An acidic protein surface poses a problem for any binder: its carboxylates and exposed backbone are well hydrated, and a partner must repay the cost of displacing that water while also fitting the nonpolar side chains among them. The target here, a CPXCG motif-containing cysteine-rich protein from the Bacteroidota/Chlorobiota group, offered such a surface, made of loops and a short helical stretch.

Target sequence: MNEREICRVCGYISDIPIWDDFGDAIIDEDCSCCGVQWGVQDTSLEEIRRRRSIWLENGGGWVWPAIEPEDWDPTEQLVNIPKKFR

The starting design was a helical minibinder of 94 residues: DISVEEFFRRFMSPRELRNFIEGYRRGYDKPARILLVQGFRRYVREFIPGLSSLELHYIVKEEFRKARENGGKEDAREVAARILRRLVEKRREQ

Backbone model:
Amino acid sequence: MNEREICRVCGYISDIPIWDDFGDAIIDEDCSCCGVQWGVQDTSLEEIRRRRSIWLENGGGWVWPAIEPEDWDPTEQLVNIPKKFR
Amino acid sequence: DISVEEFFRRFMSPRELRNFIEGYRRGYDKPARILLVQGFRRYVREFIPGLSSLELHYIVKEEFRKARENGGKEDAREVAARILRRLVEKRREQ
Repeated sequence: MNEREICRVCGYISDIPIWDDFGDAIIDEDCSCCGVQWGVQDTSLEEIRRRRSIWLENGGGWVWPAIEPEDWDPTEQLVNIPKKFR
Repeated sequence: DISVEEFFRRFMSPRELRNFIEGYRRGYDKPARILLVQGFRRYVREFIPGLSSLELHYIVKEEFRKARENGGKEDAREVAARILRRLVEKRREQ
């Protein structure tokens, strides 16, 4: 699993690198699943956990339902999150 | 070289294609772009393995921007066809 392609809030795998070797965002996008703005709204573990809690409280769904995979489950997706961002 | 219709058939699921066309038509460019990138990643993996995922992302993003700036008259098929043509040119350069 390439940690650089993983949203730190929800575990979405972007299939493109979000983060460089230094942990800085190299793409100016928001997560299509949880909506977090990478490199802006996820720059501390406190912010990551707060946004994760809000996303889960609101049902753990997708900002863009059209790209939700079949048989998708937020609990399974959360497993993708590297330990240091849990 | 394949047509854009053959690309859709081989590299996008029916659900992905339907959602791409509908999302593009409704002006939901970000999800439409992501769905199309997923299809083109499969094409690139098979035919242009030297093209990075980041480069593909920006190619597709640029072509969406052009489609909207040029009077907004291009439909989803035309945008995808232009991207495919651009990728075929890159394939020939390798």

All structures and changes in binding described here were predicted by computer, and none was measured at the bench. Each trial mutated the binder and compared the result with the parent sequence, the best design up to that point.

## Trial 1: L35->M

L35, in the binder's third helix, rested against the target's I67. With methionine there, predicted binding was weaker, and the parent sequence was kept. The variant had no reliably placed complex, so its contacts could not be read. A flexible, unbranched chain may have filled the space less well than leucine.

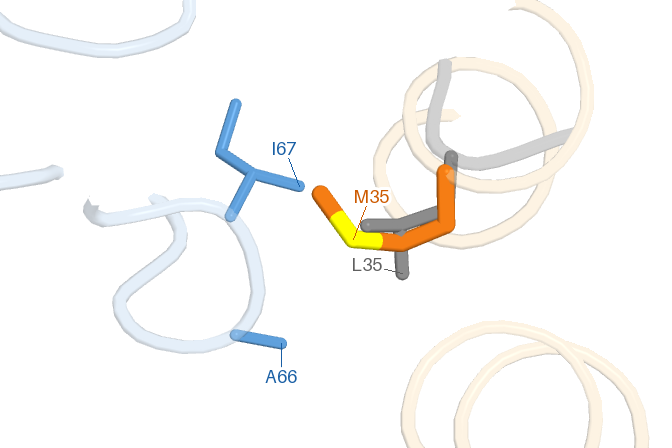
L35->M near target A66 and I67, with the variant laid onto the earlier design's pose; the old side chain is gray, the new one orange and the target's residues blue. Dashes in these pictures mark polar contacts in a single prediction; the text follows the consensus of the predictions, so the two can differ.

## Trial 2: N19->S

N19, in the second helix, lay against target A66 and hydrogen-bonded to its backbone. The serine variant came out behind in the prediction and was dropped. Its position on the target was uncertain, but serine's shorter side chain plausibly could not reach the same backbone partner.

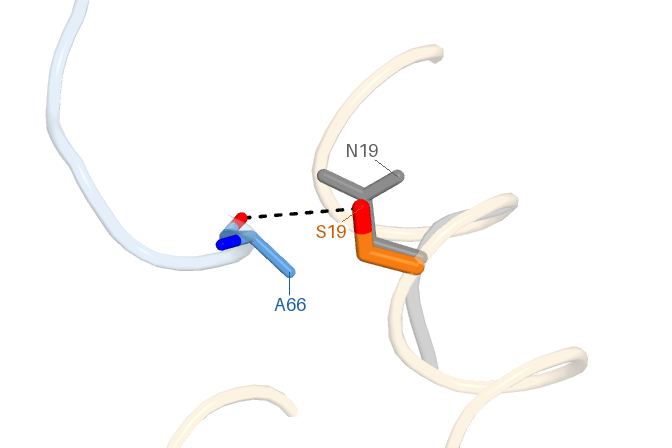
N19->S beside target A66.

## Trial 3: P31->L/K61->H

P31, in the third helix, contacted the target's W64, while K61, in the fourth, formed a salt bridge with target E29. The double mutant was predicted to bind more weakly and was set aside. Again no dependable binding arrangement emerged. Losing either proline's compact ring or lysine's charge could have been responsible.

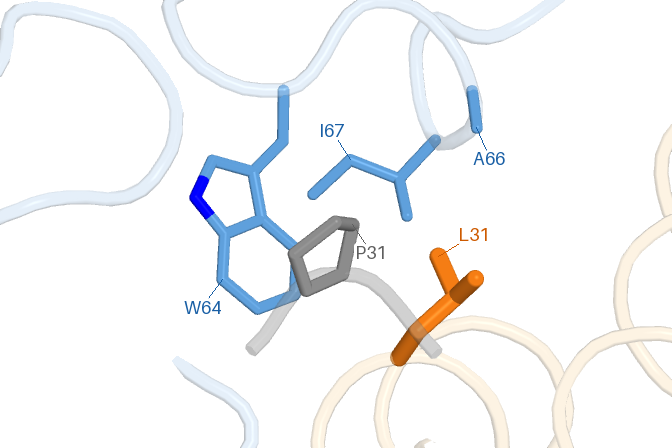
P31->L with target W64, A66 and I67.

## Trial 4: Y28->E

Y28 sat in a binder loop and made no lasting contact with the target. Glutamate there was predicted to strengthen binding, and the variant became the parent sequence. The new E28 leaned on target W64, perhaps laying its methylene groups against the indole ring. That contact did not explain why an added negative charge suited so acidic a target.

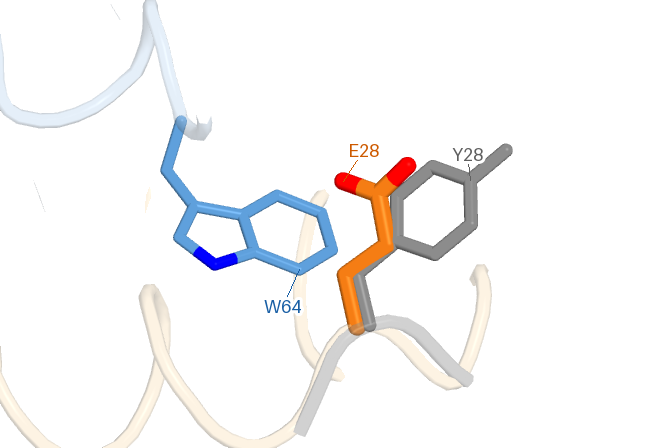
Y28->E beside target W64.

## Trial 5: I34->V

I34, in the third helix, lay against target I67. Predicted affinity was higher with valine, and the mutation was carried forward. V34 still met I67; the binder's K30 now reached target W64 and its P31 reached I67, although L35 lost touch with I67. Removing one carbon may have let the helix settle differently against this nonpolar patch.

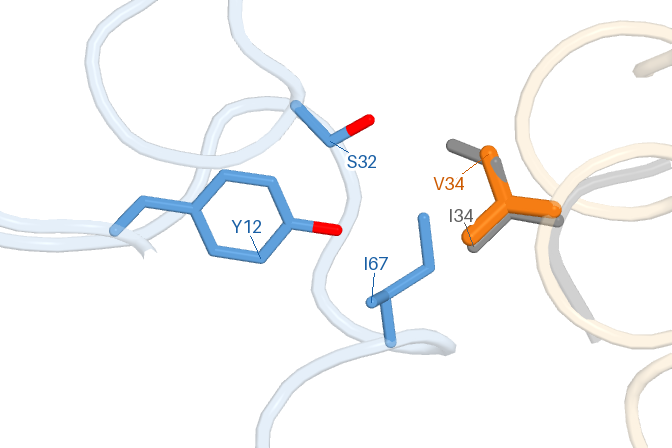
I34->V with target Y12, S32 and I67.

## Trial 6: K30->I

The binder's K30, in the third helix, formed a salt bridge with target E29, hydrogen-bonded to the backbone of target D30 and touched W64. Isoleucine left predicted binding essentially unchanged, so the parent sequence stood. Only the W64 contact survived. Lysine's polar bonds may have barely repaid their cost in lost hydration, or nonpolar contact may have compensated for them.

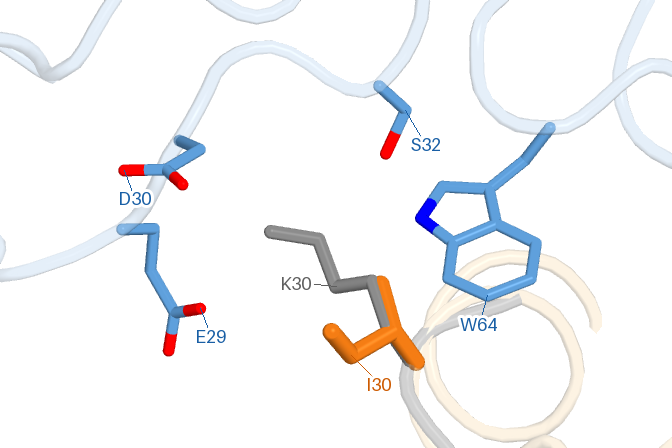
K30->I with target E29, D30, S32 and W64.

## Trial 7: R15->A/R33->N

The binder's R15, in the second helix, hydrogen-bonded to the backbone of target E68 and lay along E70; its R33, in the third, paired with target E29. Replacing both was predicted to weaken binding greatly, and the variant was discarded. Neither new residue held on to the target. Short, neutral side chains presumably lacked the reach and charge for these acidic loops, though the two losses could not be separated.

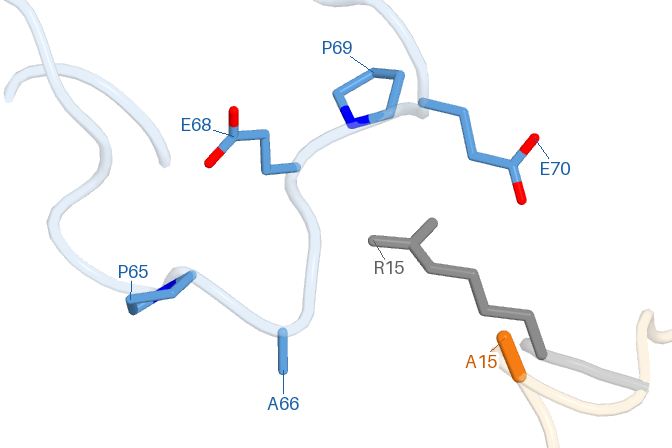
R15->A with target P65, A66, E68, P69 and E70.

## Trial 8: N19->L

Binder N19 still contacted target A66 and bonded to its backbone. With leucine, predicted affinity was far lower, and asparagine stayed. L19 only grazed A66. Elsewhere, binder R15 lost its bond to E68 and P31 its contact with I67, while L35 regained I67 and K61 bonded to the backbone of target D28. Leucine is close to asparagine in size but cannot hydrogen-bond through its side chain; together with the serine result, this suggested a need for both polarity and reach.

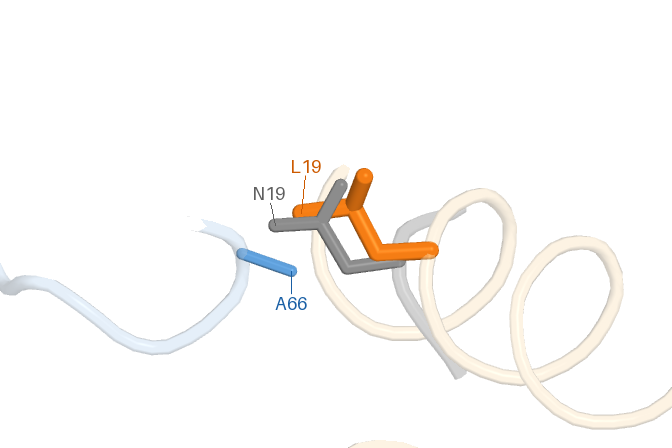
N19->L beside target A66.

## Trial 9: R41->E

R41, in the third helix, formed salt bridges with target E5 and D15, and also lay against D15 and bonded to its backbone. The charge reversal came out behind in the prediction and was not retained. E41 scarcely brushed D15. A carboxylate facing other carboxylates was probably repelled, and it could not replace arginine as a hydrogen-bond donor.

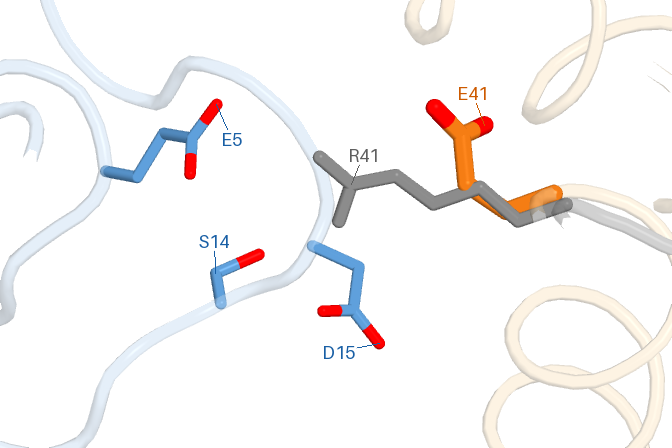
R41->E with target E5, S14 and D15.

## Trial 10: N19->S/K61->R

This trial altered the binder's N19, bonded to the backbone of target A66, and its K61, paired with target E29. Predicted binding was much weaker, leaving the parent sequence in place. R61 preserved the salt bridge, whereas S19 lost the hydrogen bond and hardly met A66. Serine was the likelier cause, having fallen behind alone in an earlier parent sequence, but arginine could have contributed.

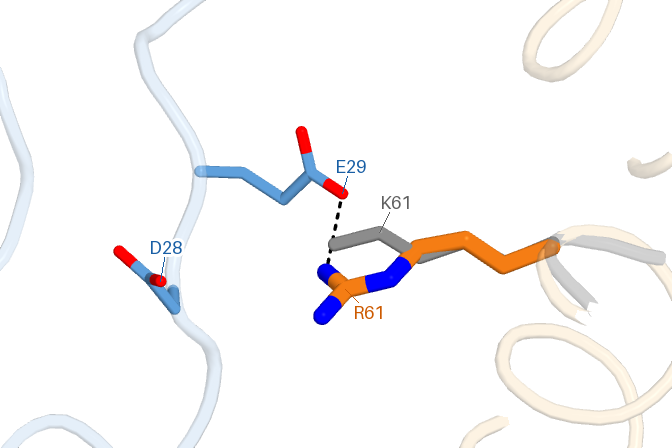
K61->R with target D28 and E29.

## Trial 11: R15->I/K61->R

In the parent sequence, R15 engaged target E68 and E70, and K61 bridged to target E29. The variant came out far behind in the prediction and was rejected. R61 kept its salt bridge and added a bond to the backbone of target D28, but I15 made only glancing contact with E70. This pointed to the loss of R15, although neither mutation was tested alone.

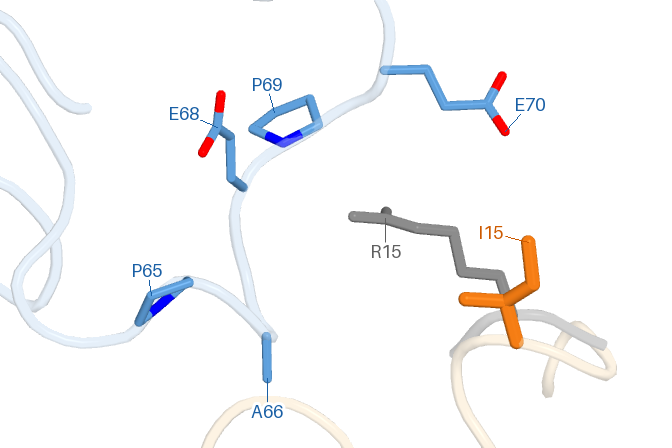
R15->I with target P65, A66, E68, P69 and E70.

## Trial 12: R15->K/P31->Q

Here R15, with its contacts to target E68 and E70, changed together with P31, which rested on target W64 and I67. The pair was predicted to bind much more weakly and was not kept. K15 was barely in touch with either glutamate, while Q31 retained proline's partners and added A66. Lysine may have been a poor substitute for arginine's broad guanidinium group, or glutamine's amide may have been costly in a nonpolar patch.

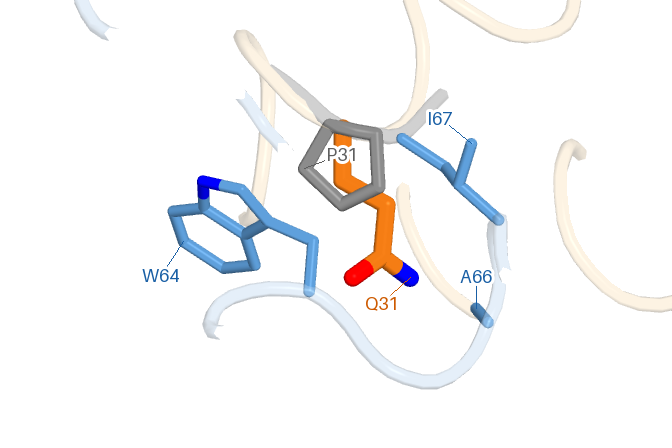
P31->Q with target W64, A66 and I67.

## Trial 13: K30->H/H57->F

Binder K30 engaged target E29, D30 and W64. H57, in the fourth helix, lay against target I16 and E29 and hydrogen-bonded to E29. The double mutant came out ahead in the prediction and became the parent sequence.

H30 hydrogen-bonded to target E29 and S32 while resting on D30 and W64. F57 gave up the hydrogen bond but covered I27 as well as I16 and E29. Binder Y58 and K61 gained bonds to the backbone of target I26 and D28, respectively. Phenylalanine plausibly suited the isoleucines while the new histidine supplied E29 with a polar partner, but neither mutation could be credited alone.

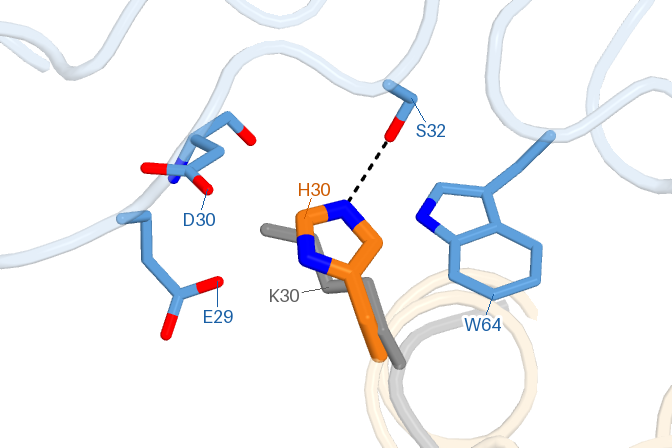
K30->H with target E29, D30, S32 and W64.

## Trial 14: L35->I/K61->Q

In this parent sequence, L35 again touched target I67, and K61 bonded to the backbone of target D28 and paired with E29. Predicted affinity was lower after both were replaced, so neither mutation was adopted. I35 only skimmed A66 and I67, Q61 had no persistent partner, and binder H30 touched E29 without hydrogen-bonding to it. Altered branching and lost charge were both plausible causes.

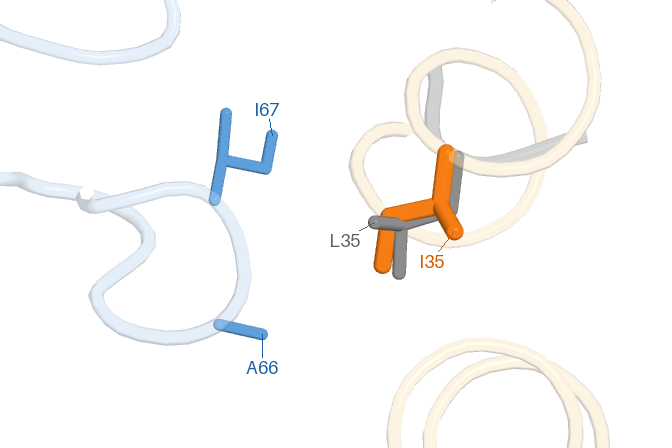
L35->I with target A66 and I67.

## Trial 15: R33->K/L35->F

Within the third helix, R33 formed a salt bridge with target E29 and L35 contacted target I67. These mutations were predicted to weaken binding sharply and were abandoned. The variant could not be placed on the target with confidence, leaving no contacts to explain the result. Phenylalanine may have been too bulky, or lysine less able to hold E29.

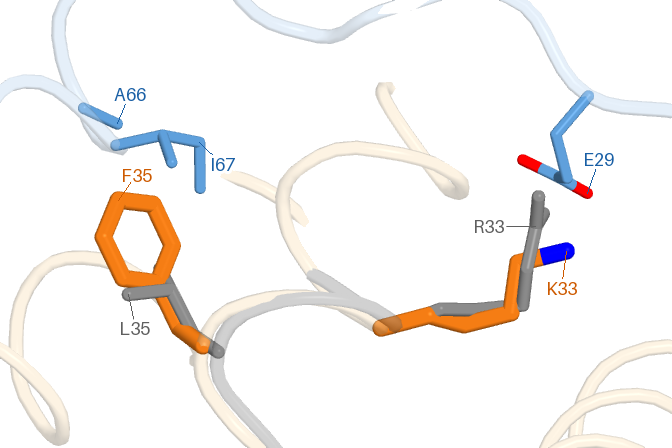
R33->K/L35->F with target E29, A66 and I67, the variant laid onto the earlier design's pose.

## Trial 16: R15->F/E28->Q

Binder R15 bonded to the backbone of target E68, and binder E28 leaned on target W64. The variant was predicted to bind far more weakly, and the parent sequence was retained. Q28 still touched W64, but F15 found no stable contact, and the hydrogen bonds from binder N19 to A66 and binder H30 to E29 disappeared. Losing arginine was the likelier cause, though removing the charge at position 28 could also have mattered.

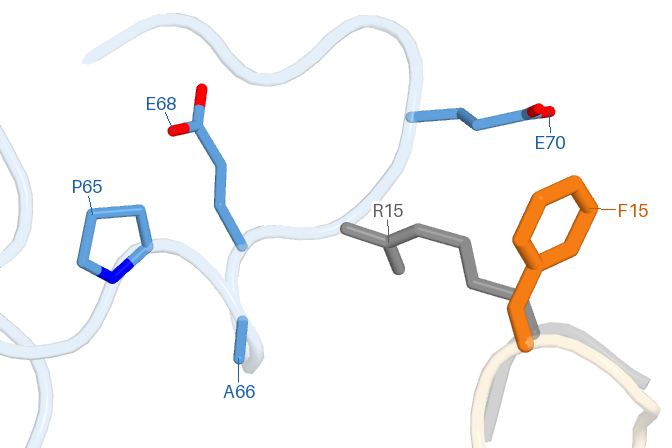
R15->F with target P65, A66, E68 and E70.

## What the target asked of a binder

The best design came from trial 13 and carried Y28->E/K30->H/I34->V/H57->F. Its interface was modelled with confidence, and its predicted binding was far stronger than that of the starting design.

Final sequence: DISVEEFFRRFMSPRELRNFIEGYRRGEDHPARVLLVQGFRRYVREFIPGLSSLELFYIVKEEFRKARENGGKEDAREVAARILRRLVEKRREQ

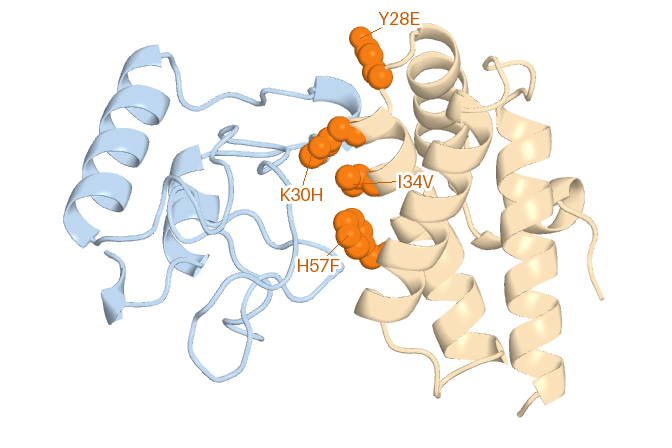
The whole final complex, with the target pale blue, the binder pale orange and the side chains that differ from the start as orange spheres.

The predictions favored polar side chains able to reach the target's backbone: binder N19 for A66 and R15 for E68. Every variant lacking R15 fell far behind, although each carried a second mutation. They also favored R41 facing target E5 and D15 and, less certainly, R33 and K61 facing target E29. Positive charge was dispensable at binder position 30.

Around target W64 and I67, the predictions preferred binder E28 and a compact V34, with P31 and L35 left intact. F57, against target I16 and I27, and H30, between target E29, S32 and W64, were favored as a pair. The changes to avoid, by the same predictions, were shortening N19 or making it nonpolar, placing an acid at position 41, reshaping L35, and assuming that lysine could stand in for arginine.